# Engineering an Antibody Fv Against Parvalbumin

The target is parvalbumin: MSLTSILSADAIDCALKDCQAPDSFSPKKFFQLCGMTKKSPQDVKNIFNILDNDASGFIEEDELKFFLQRFSGGARVLTDKETKAFLAAADDDSDGKIGAEEFQAMVLS

The starting Fv, numbered sequentially along each chain: VH: EVQLVQSGAEVKKPGASVKVSCKASGYFSLVLPIHWVRQAPGQGLEWIGGISANRGKIFYRRKFQGRVTMTADTSTSTVYMELSSLRSEDTAVYYCARKSIFVVGESYWGQGTLVTVSS VL: DVQVTQSPSSLSASVGDRVTITCRSSESLTDKSGFNWLSWYLHKPGKAPQLLIYEASTRASGVPDRFSGSGSGTDFTLTISSLQPEDFATYYCQQSESLPRTFGQGTKVEIK

Predicted structure:
Amino acid sequence: MSLTSILSADAIDCALKDCQAPDSFSPKKFFQLCGMTKKSPQDVKNIFNILDNDASGFIEEDELKFFLQRFSGGARVLTDKETKAFLAAADDDSDGKIGAEEFQAMVLS
Amino acid sequence: EVQLVQSGAEVKKPGASVKVSCKASGYFSLVLPIHWVRQAPGQGLEWIGGISANRGKIFYRRKFQGRVTMTADTSTSTVYMELSSLRSEDTAVYYCARKSIFVVGESYWGQGTLVTVSS
Amino acid sequence: DVQVTQSPSSLSASVGDRVTITCRSSESLTDKSGFNWLSWYLHKPGKAPQLLIYEASTRASGVPDRFSGSGSGTDFTLTISSLQPEDFATYYCQQSESLPRTFGQGTKVEIK
């Protein structure tokens, strides 16, 4: 299953264009622009499973910096600051990773 | 939006235990850890520990380890903090708190529970 | 444990004054990514604490722009550019870089 089977390619392009500049990425704004916030909880879980590259049940910090590249292979790497901020948005126990439930909360809350 | 509602004030004797509840309501209310913070009269804020029902993790400040127990009941979205072997210096207002998604500090706070330990 | 120490412990100021509170940490609160694990809270008697600033300088939702935070490493500052009557309270910095989370001792701001 691919991200474009769930999300509009045009919406993805719009979201990526909005955050092209280094340090301009906002997870909340990105989720809105790519249409993720309007998807069912199951669709969001399916997106999480696609992003969980090693099927560990978590998206880890070293995977998270490549977040945008999962939407388009030519997209930039998140800066270290953006990656930490993204992780810190949902990871209150400081274990360096985002689980499916935290990801759903980030998208749908 | 998350709301945290705590149990009412308690008066205890030294050596007793107290169990304070914190009921979390709202969408995804227990997805992130609930932290416990207290303030004794004339003192600053002191972190006691936290519980993540979602991750099955519990964190106690070393000072309280052995006297504090934190539990969660996910069916009622309620977390508990039990403090045993109470001393007069445990007299304080006890708060539960949780961060908001996308915010690093604690945005949601319970109303506080006054625990008074006196003979 | 990481200790954070505030200065001053208390101050008196008039409405309209610029107020500056400092927070010094025993260890760096800036991680290798540049993220600052320092927050500021306001606390009034009979109320729960209120988050003002997180990541050293990011204002929490609904917090007026007269509140600003700055700093990195071990030295951080909370500034109130023009003190209002509702700003009289005790202010706490808190580090969350490591466990246990620790608060400064507090700075009580009194209006003359």

All structures and binding outcomes here are computational predictions, and none comes from an experiment.

## The heavy-chain loops around target A90 to D95

In terms of predicted binding, heavy E106->F is an improvement over the starting sequence. The original glutamate, in CDR-H3, lies close to target D92, so two negative charges face each other. Phenylalanine makes no lasting contact with the target, which suggests that the gain comes from removing repulsion. A salt bridge between light D31 and target K84 is lost, yet the variant comes out ahead and becomes the parent sequence, on which the next substitution is made.

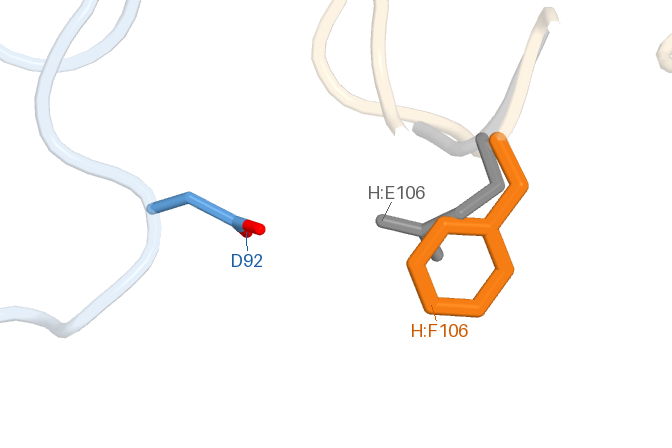
Heavy E106->F beside target D92, with the old side chain in gray, the new one in orange and the target in blue. Each close-up shows one of several predicted models, with close polar atoms joined by dashes; the text counts only contacts that most of the models share.

Heavy L32->A is predicted to render the Fv far less potent at binding the target. This CDR-H1 leucine rests against target A90. With alanine, the complex cannot be modelled reliably, so there are no new contacts to compare. A plausible reading is that a methyl group cannot fill the space that leucine occupies. Leucine stays.

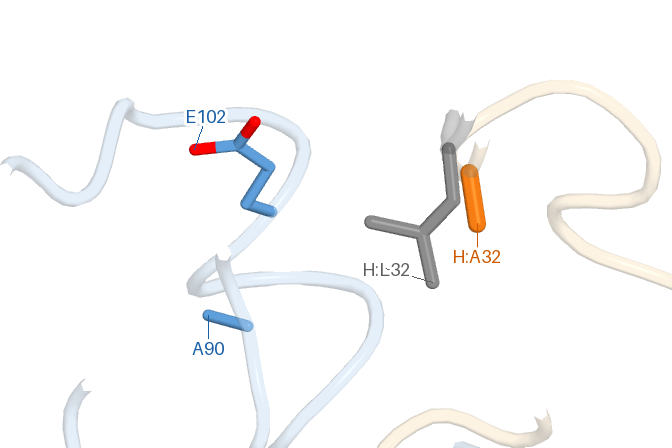
Heavy L32->A with target A90 and E102.

The heavy R55->Y variant is computed to bind the target worse. From CDR-H2, arginine forms salt bridges with target D93, D95 and E102, hydrogen-bonds to the backbone of target K97 and lies against target F58. Tyrosine touches F58 and E102 but supplies none of those polar interactions, and the hydrogen bond from heavy N54 to target E102 also disappears. A neutral ring seems a poor match for this acidic cluster, and arginine is retained.

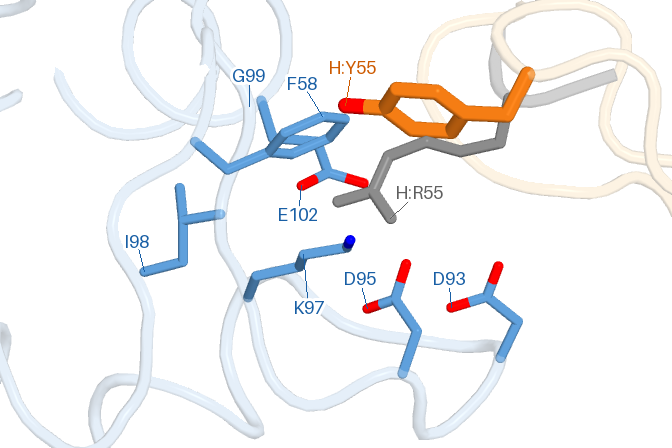
Heavy R55->Y among target F58, D93, D95, K97 and E102.

Heavy S29->A + K57->R + S100->Q + I101->V is expected to leave the strength of the complex about unchanged. Heavy position 29 has no stable target contact in either form, and heavy position 100 only grazes target A89. Heavy R57 keeps the lysine's salt bridges to target D93 and D95, adding packing and a backbone hydrogen bond at D93. The smaller heavy V101 still meets target M106 but no longer reaches A105, while heavy K99 gains a hydrogen bond to the backbone of target A88. Gains and losses may cancel, though their effects cannot be separated here. The set is not carried forward.

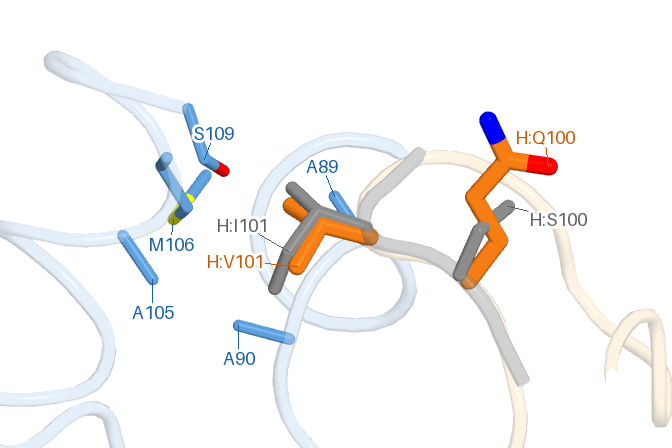
Heavy S100->Q + I101->V with target A89, A90, A105, M106 and S109.

Predicted engagement of the target by the heavy P33->K variant wanes sharply. The CDR-H1 proline sits against target D92, and the lysine variant has no dependable placement on the target. Although a positive charge beside an aspartate looks attractive, proline is compact and restrains the backbone. Lysine may crowd the site or let the loop change shape. The parent sequence keeps proline.

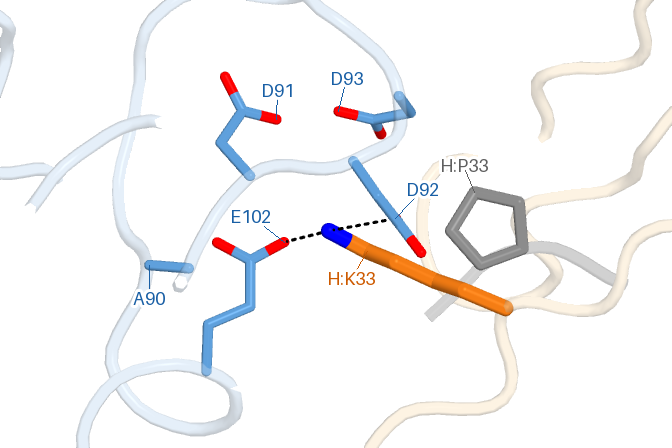
Heavy P33->K near target A90, D91, D92, D93 and E102.

## The target's helices and the adjoining loop

For modelled binding, heavy F28->Y is neither a gain nor a loss relative to the parent sequence. The CDR-H1 phenylalanine lies across target Q104, A105, L108 and S109, at the end of the last helix. Tyrosine preserves this packing and adds a hydrogen bond to Q104. That bond brings no evident benefit, perhaps because both partners must give up bonds to water to form it. Phenylalanine remains.

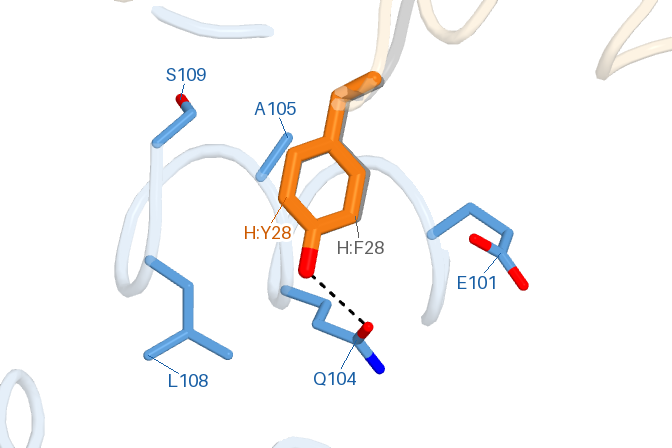
Heavy F28->Y with target E101, Q104, A105, L108 and S109.

Heavy V31->Y + heavy R55->H + heavy F102->V + light S33->W makes the Fv a far weaker binder in the prediction. In the parent sequence, heavy V31 fits against target E101, E102 and A105, heavy R55 engages the acidic cluster, and light S33 touches target D80. Heavy F102 contacts target P27, K28, A89 and M106, and its backbone hydrogen-bonds to that of A89. The variant yields no trustworthy bound arrangement. Added bulk, lost charge and lost aromatic packing could each contribute, so no single substitution can be blamed. All are discarded.

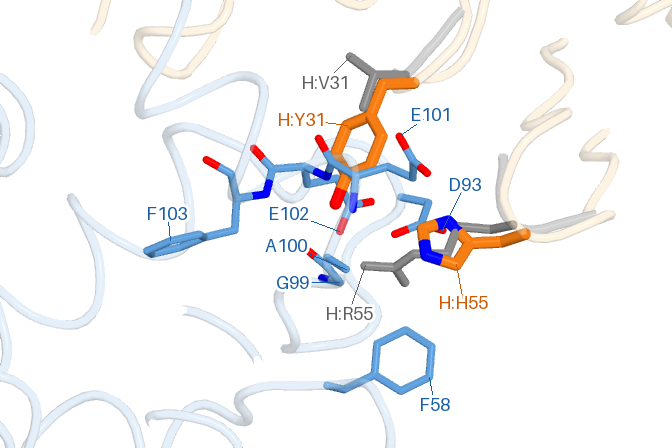
Heavy V31->Y + R55->H, laid onto the parent's pose, with target F58, D93, E101 and E102.

The heavy F28->I variant is predicted to bind less well. Of the stretch from target Q104 to S109 that the ring covers, isoleucine reaches only A105. Heavy Y27 now touches target L108, but heavy N54 loses its hydrogen bond to target E102. Since tyrosine is tolerated here, the helix appears to favor a broad, flat ring over hydrophobicity alone. The substitution is dropped.

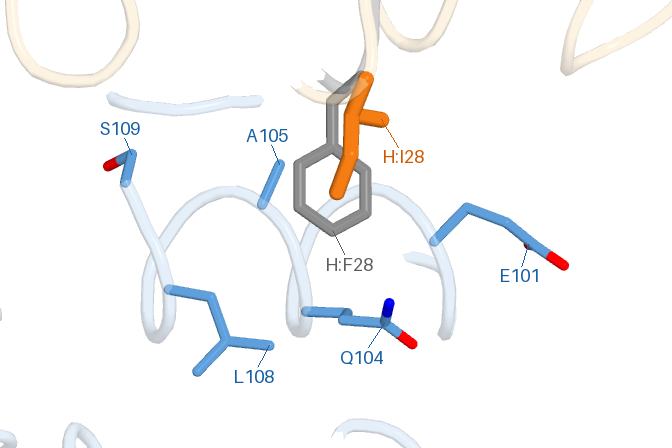
Heavy F28->I with target E101, Q104, A105, L108 and S109.

Heavy V104->Y is expected to strengthen the complex. In CDR-H3, valine touches only target A88, whereas tyrosine spreads across target A85, A88 and A89 and hydrogen-bonds to the backbone of A85. Small alanine side chains probably leave room for a ring to lie close along the helix. The neighbors adjust: heavy I101 gains contact with target A89, heavy F102 loses its backbone hydrogen bond to that residue, and light F35 no longer touches target A88. This variant becomes the parent sequence.

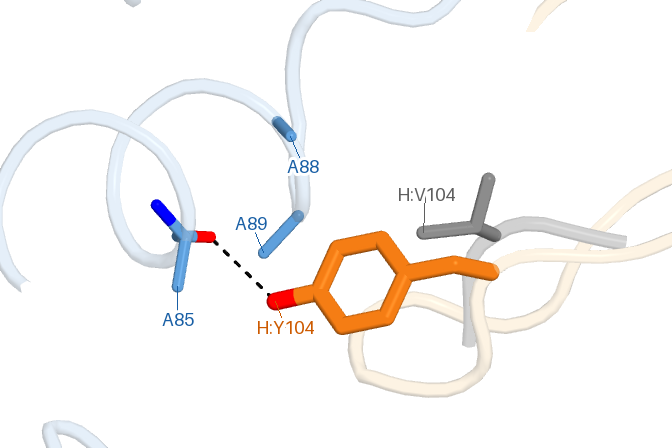
Heavy V104->Y with target A85, A88 and A89.

With heavy K57->R alone, predicted engagement of the target persists essentially unchanged. In the current parent sequence, this CDR-H2 lysine forms a salt bridge with target D95. Arginine bridges to both D93 and D95, lies against D93 and hydrogen-bonds to its backbone. The richer contacts do not translate into a better outcome, and lysine is kept.

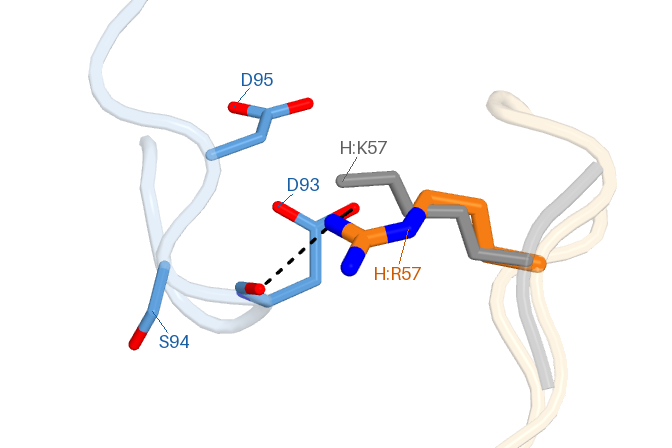
Heavy K57->R beside target D93, S94 and D95.

In terms of computed binding, heavy F28->V is a large step backward from the parent sequence. Like isoleucine, valine retains target A105 and gives up Q104, L108 and S109. Both branched side chains fare worse than the aromatic ones, supporting the inference that this position needs a ring's reach. Phenylalanine again stays.

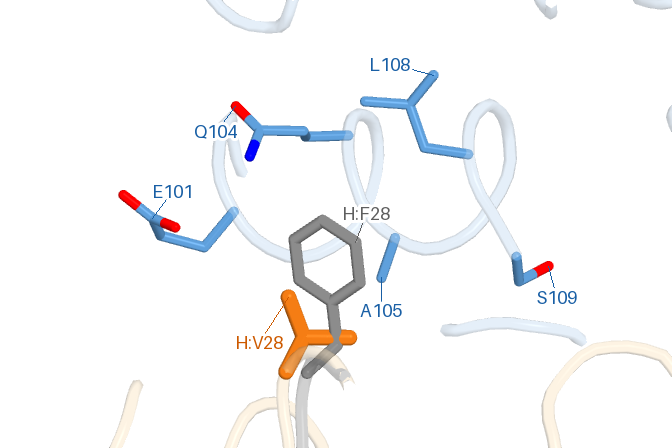
Heavy F28->V with target E101, Q104, A105, L108 and S109.

## CDR-H2 and the light-chain loops

Heavy K57->R + heavy S100->A + light L29->V + light P100->T is predicted to render the Fv more potent at binding the target. Heavy R57 trades the lysine's salt bridge to target D95 for a salt bridge, packing and a backbone hydrogen bond at target D93. The other three positions, in CDR-H3, CDR-L1 and CDR-L3, make no persistent target contact before or after. Because heavy K57->R alone is neutral, the contacts do not explain the gain, though an effect on loop shape is possible. All four substitutions enter the parent sequence together.

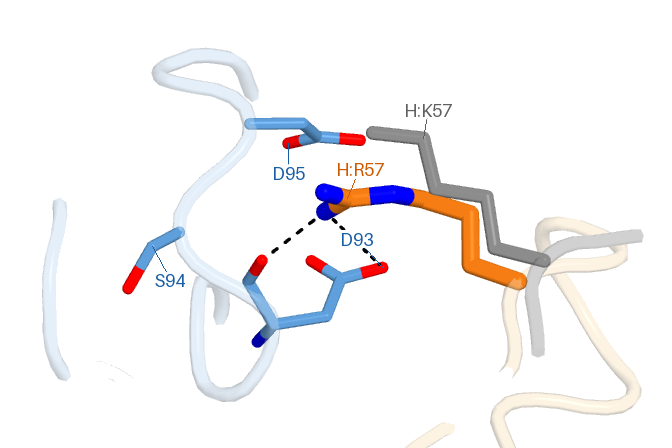
Heavy K57->R in the combined variant, with target D93, S94 and D95.

The heavy R57->S variant is modelled to bind about as well. Serine replaces the arginine's salt bridge, packing and backbone bond at target D93 with a simple hydrogen bond to that residue. Neither length nor positive charge therefore seems essential at heavy position 57. With nothing gained, arginine remains.

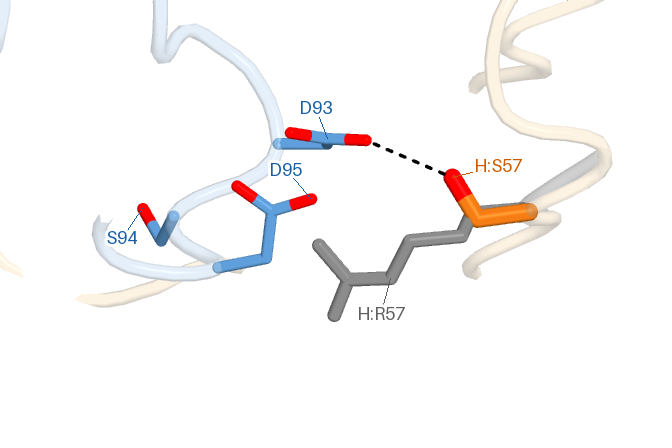
Heavy R57->S beside target D93, S94 and D95.

Heavy R55->L is expected to weaken the complex. Leucine merely brushes target D93, D95 and E102, forfeiting the salt bridges to D95 and E102, the backbone hydrogen bond to K97 and the contact with F58. Elsewhere, heavy F28 picks up target S109. Together with the tyrosine result, this suggests that packing cannot replace charge and hydrogen bonding at heavy position 55. Arginine is kept.

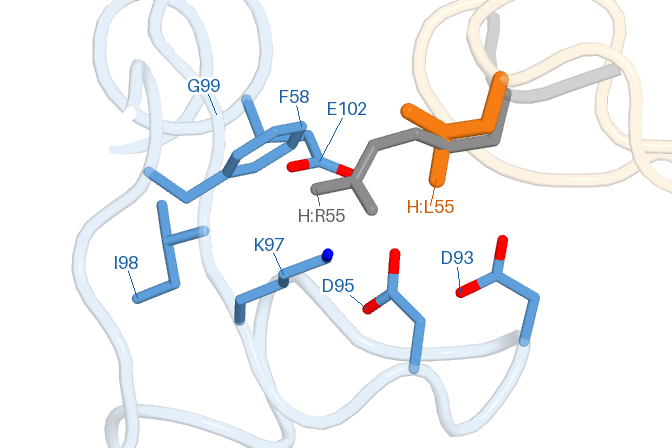
Heavy R55->L among target F58, D93, D95, K97 and E102.

Computed engagement of the target by the light F35->I variant stays about the same. The CDR-L1 phenylalanine lies against target K84 and A85, and isoleucine keeps both while also reaching K81. Heavy F28 gains target S109, but heavy Y104 loses its packing against target A85, and light E55 loses a salt bridge to target K81. Either hydrophobic shape appears adequate here, and the substitution is not adopted.

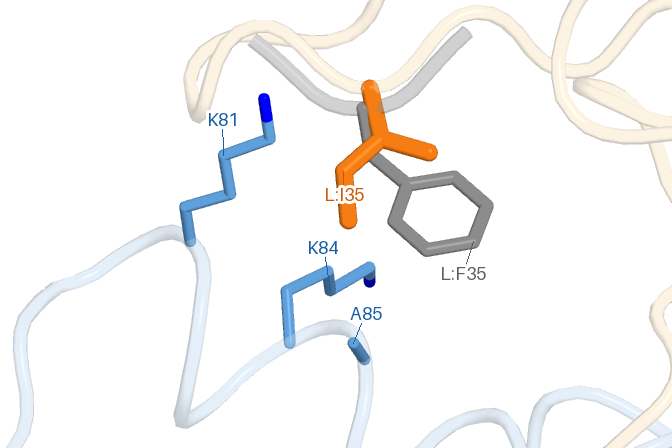
Light F35->I with target K81, K84 and A85.

## The base of CDR-H3

For predicted binding, heavy K99->E is a major step backward from the parent sequence. Lysine hydrogen-bonds to the backbone of target A89 and lies against target D92. Glutamate still touches D92, but loses the hydrogen bond and sets like charges side by side. Light R101 also loses its hydrogen bond to the D92 backbone and light F35 its contact with target K84, although heavy R55 gains packing against target K97. Repulsion is the likely cause, mirroring heavy E106->F. Lysine stays.

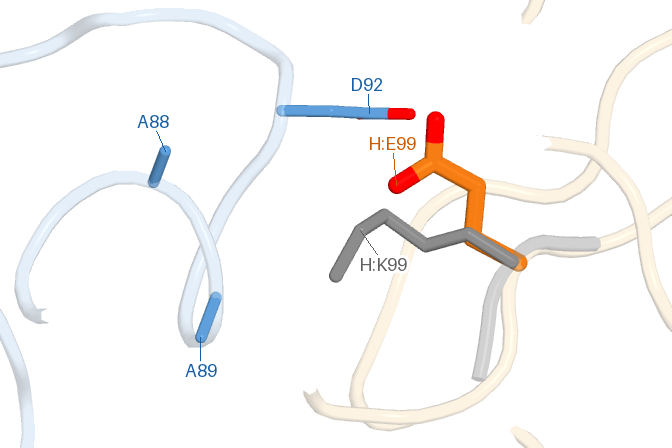
Heavy K99->E with target A88, A89 and D92.

## The interface as a whole

The best design carries heavy K57->R + S100->A + V104->Y + E106->F and light L29->V + P100->T. It is predicted to bind far better than the starting Fv, and its interface is modelled with confidence.

Its sequence: VH: EVQLVQSGAEVKKPGASVKVSCKASGYFSLVLPIHWVRQAPGQGLEWIGGISANRGRIFYRRKFQGRVTMTADTSTSTVYMELSSLRSEDTAVYYCARKAIFVYGFSYWGQGTLVTVSS VL: DVQVTQSPSSLSASVGDRVTITCRSSESVTDKSGFNWLSWYLHKPGKAPQLLIYEASTRASGVPDRFSGSGSGTDFTLTISSLQPEDFATYYCQQSESLTRTFGQGTKVEIK

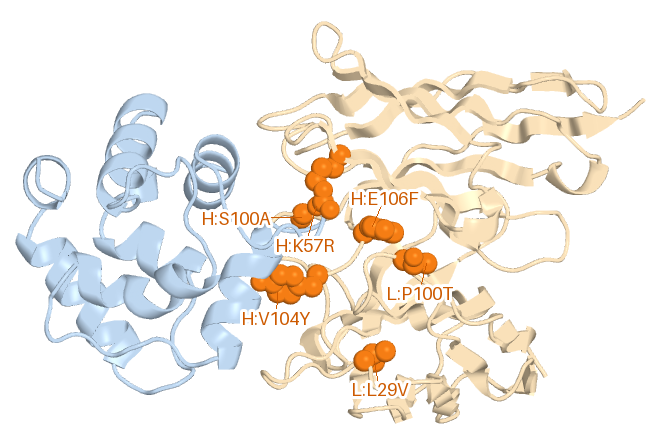
The whole final complex, with parvalbumin in pale blue, the Fv in pale orange and the side chains that differ from the start as orange spheres.

Against parvalbumin's acidic loop, the predictions favor precisely placed positive charge: arginine at heavy 55 for target D95 and nearby E102, and lysine at heavy 99 beside target D92. Heavy H35 and light R101 also bond to D92, though neither is tested by substitution. Along the helices, the predictions favor aromatic rings, with phenylalanine or tyrosine at heavy 28 and tyrosine at heavy 104 over the target's alanine patch. They also favor keeping the leucine at heavy 32 and the proline at heavy 33. Heavy 57 and light 35 are more permissive.

The changes to avoid are acidic side chains near target D92, as at heavy 99 and 106, neutral replacements for heavy R55, branched aliphatic residues at heavy 28, and shrinking heavy L32 or putting a long, charged side chain in place of heavy P33.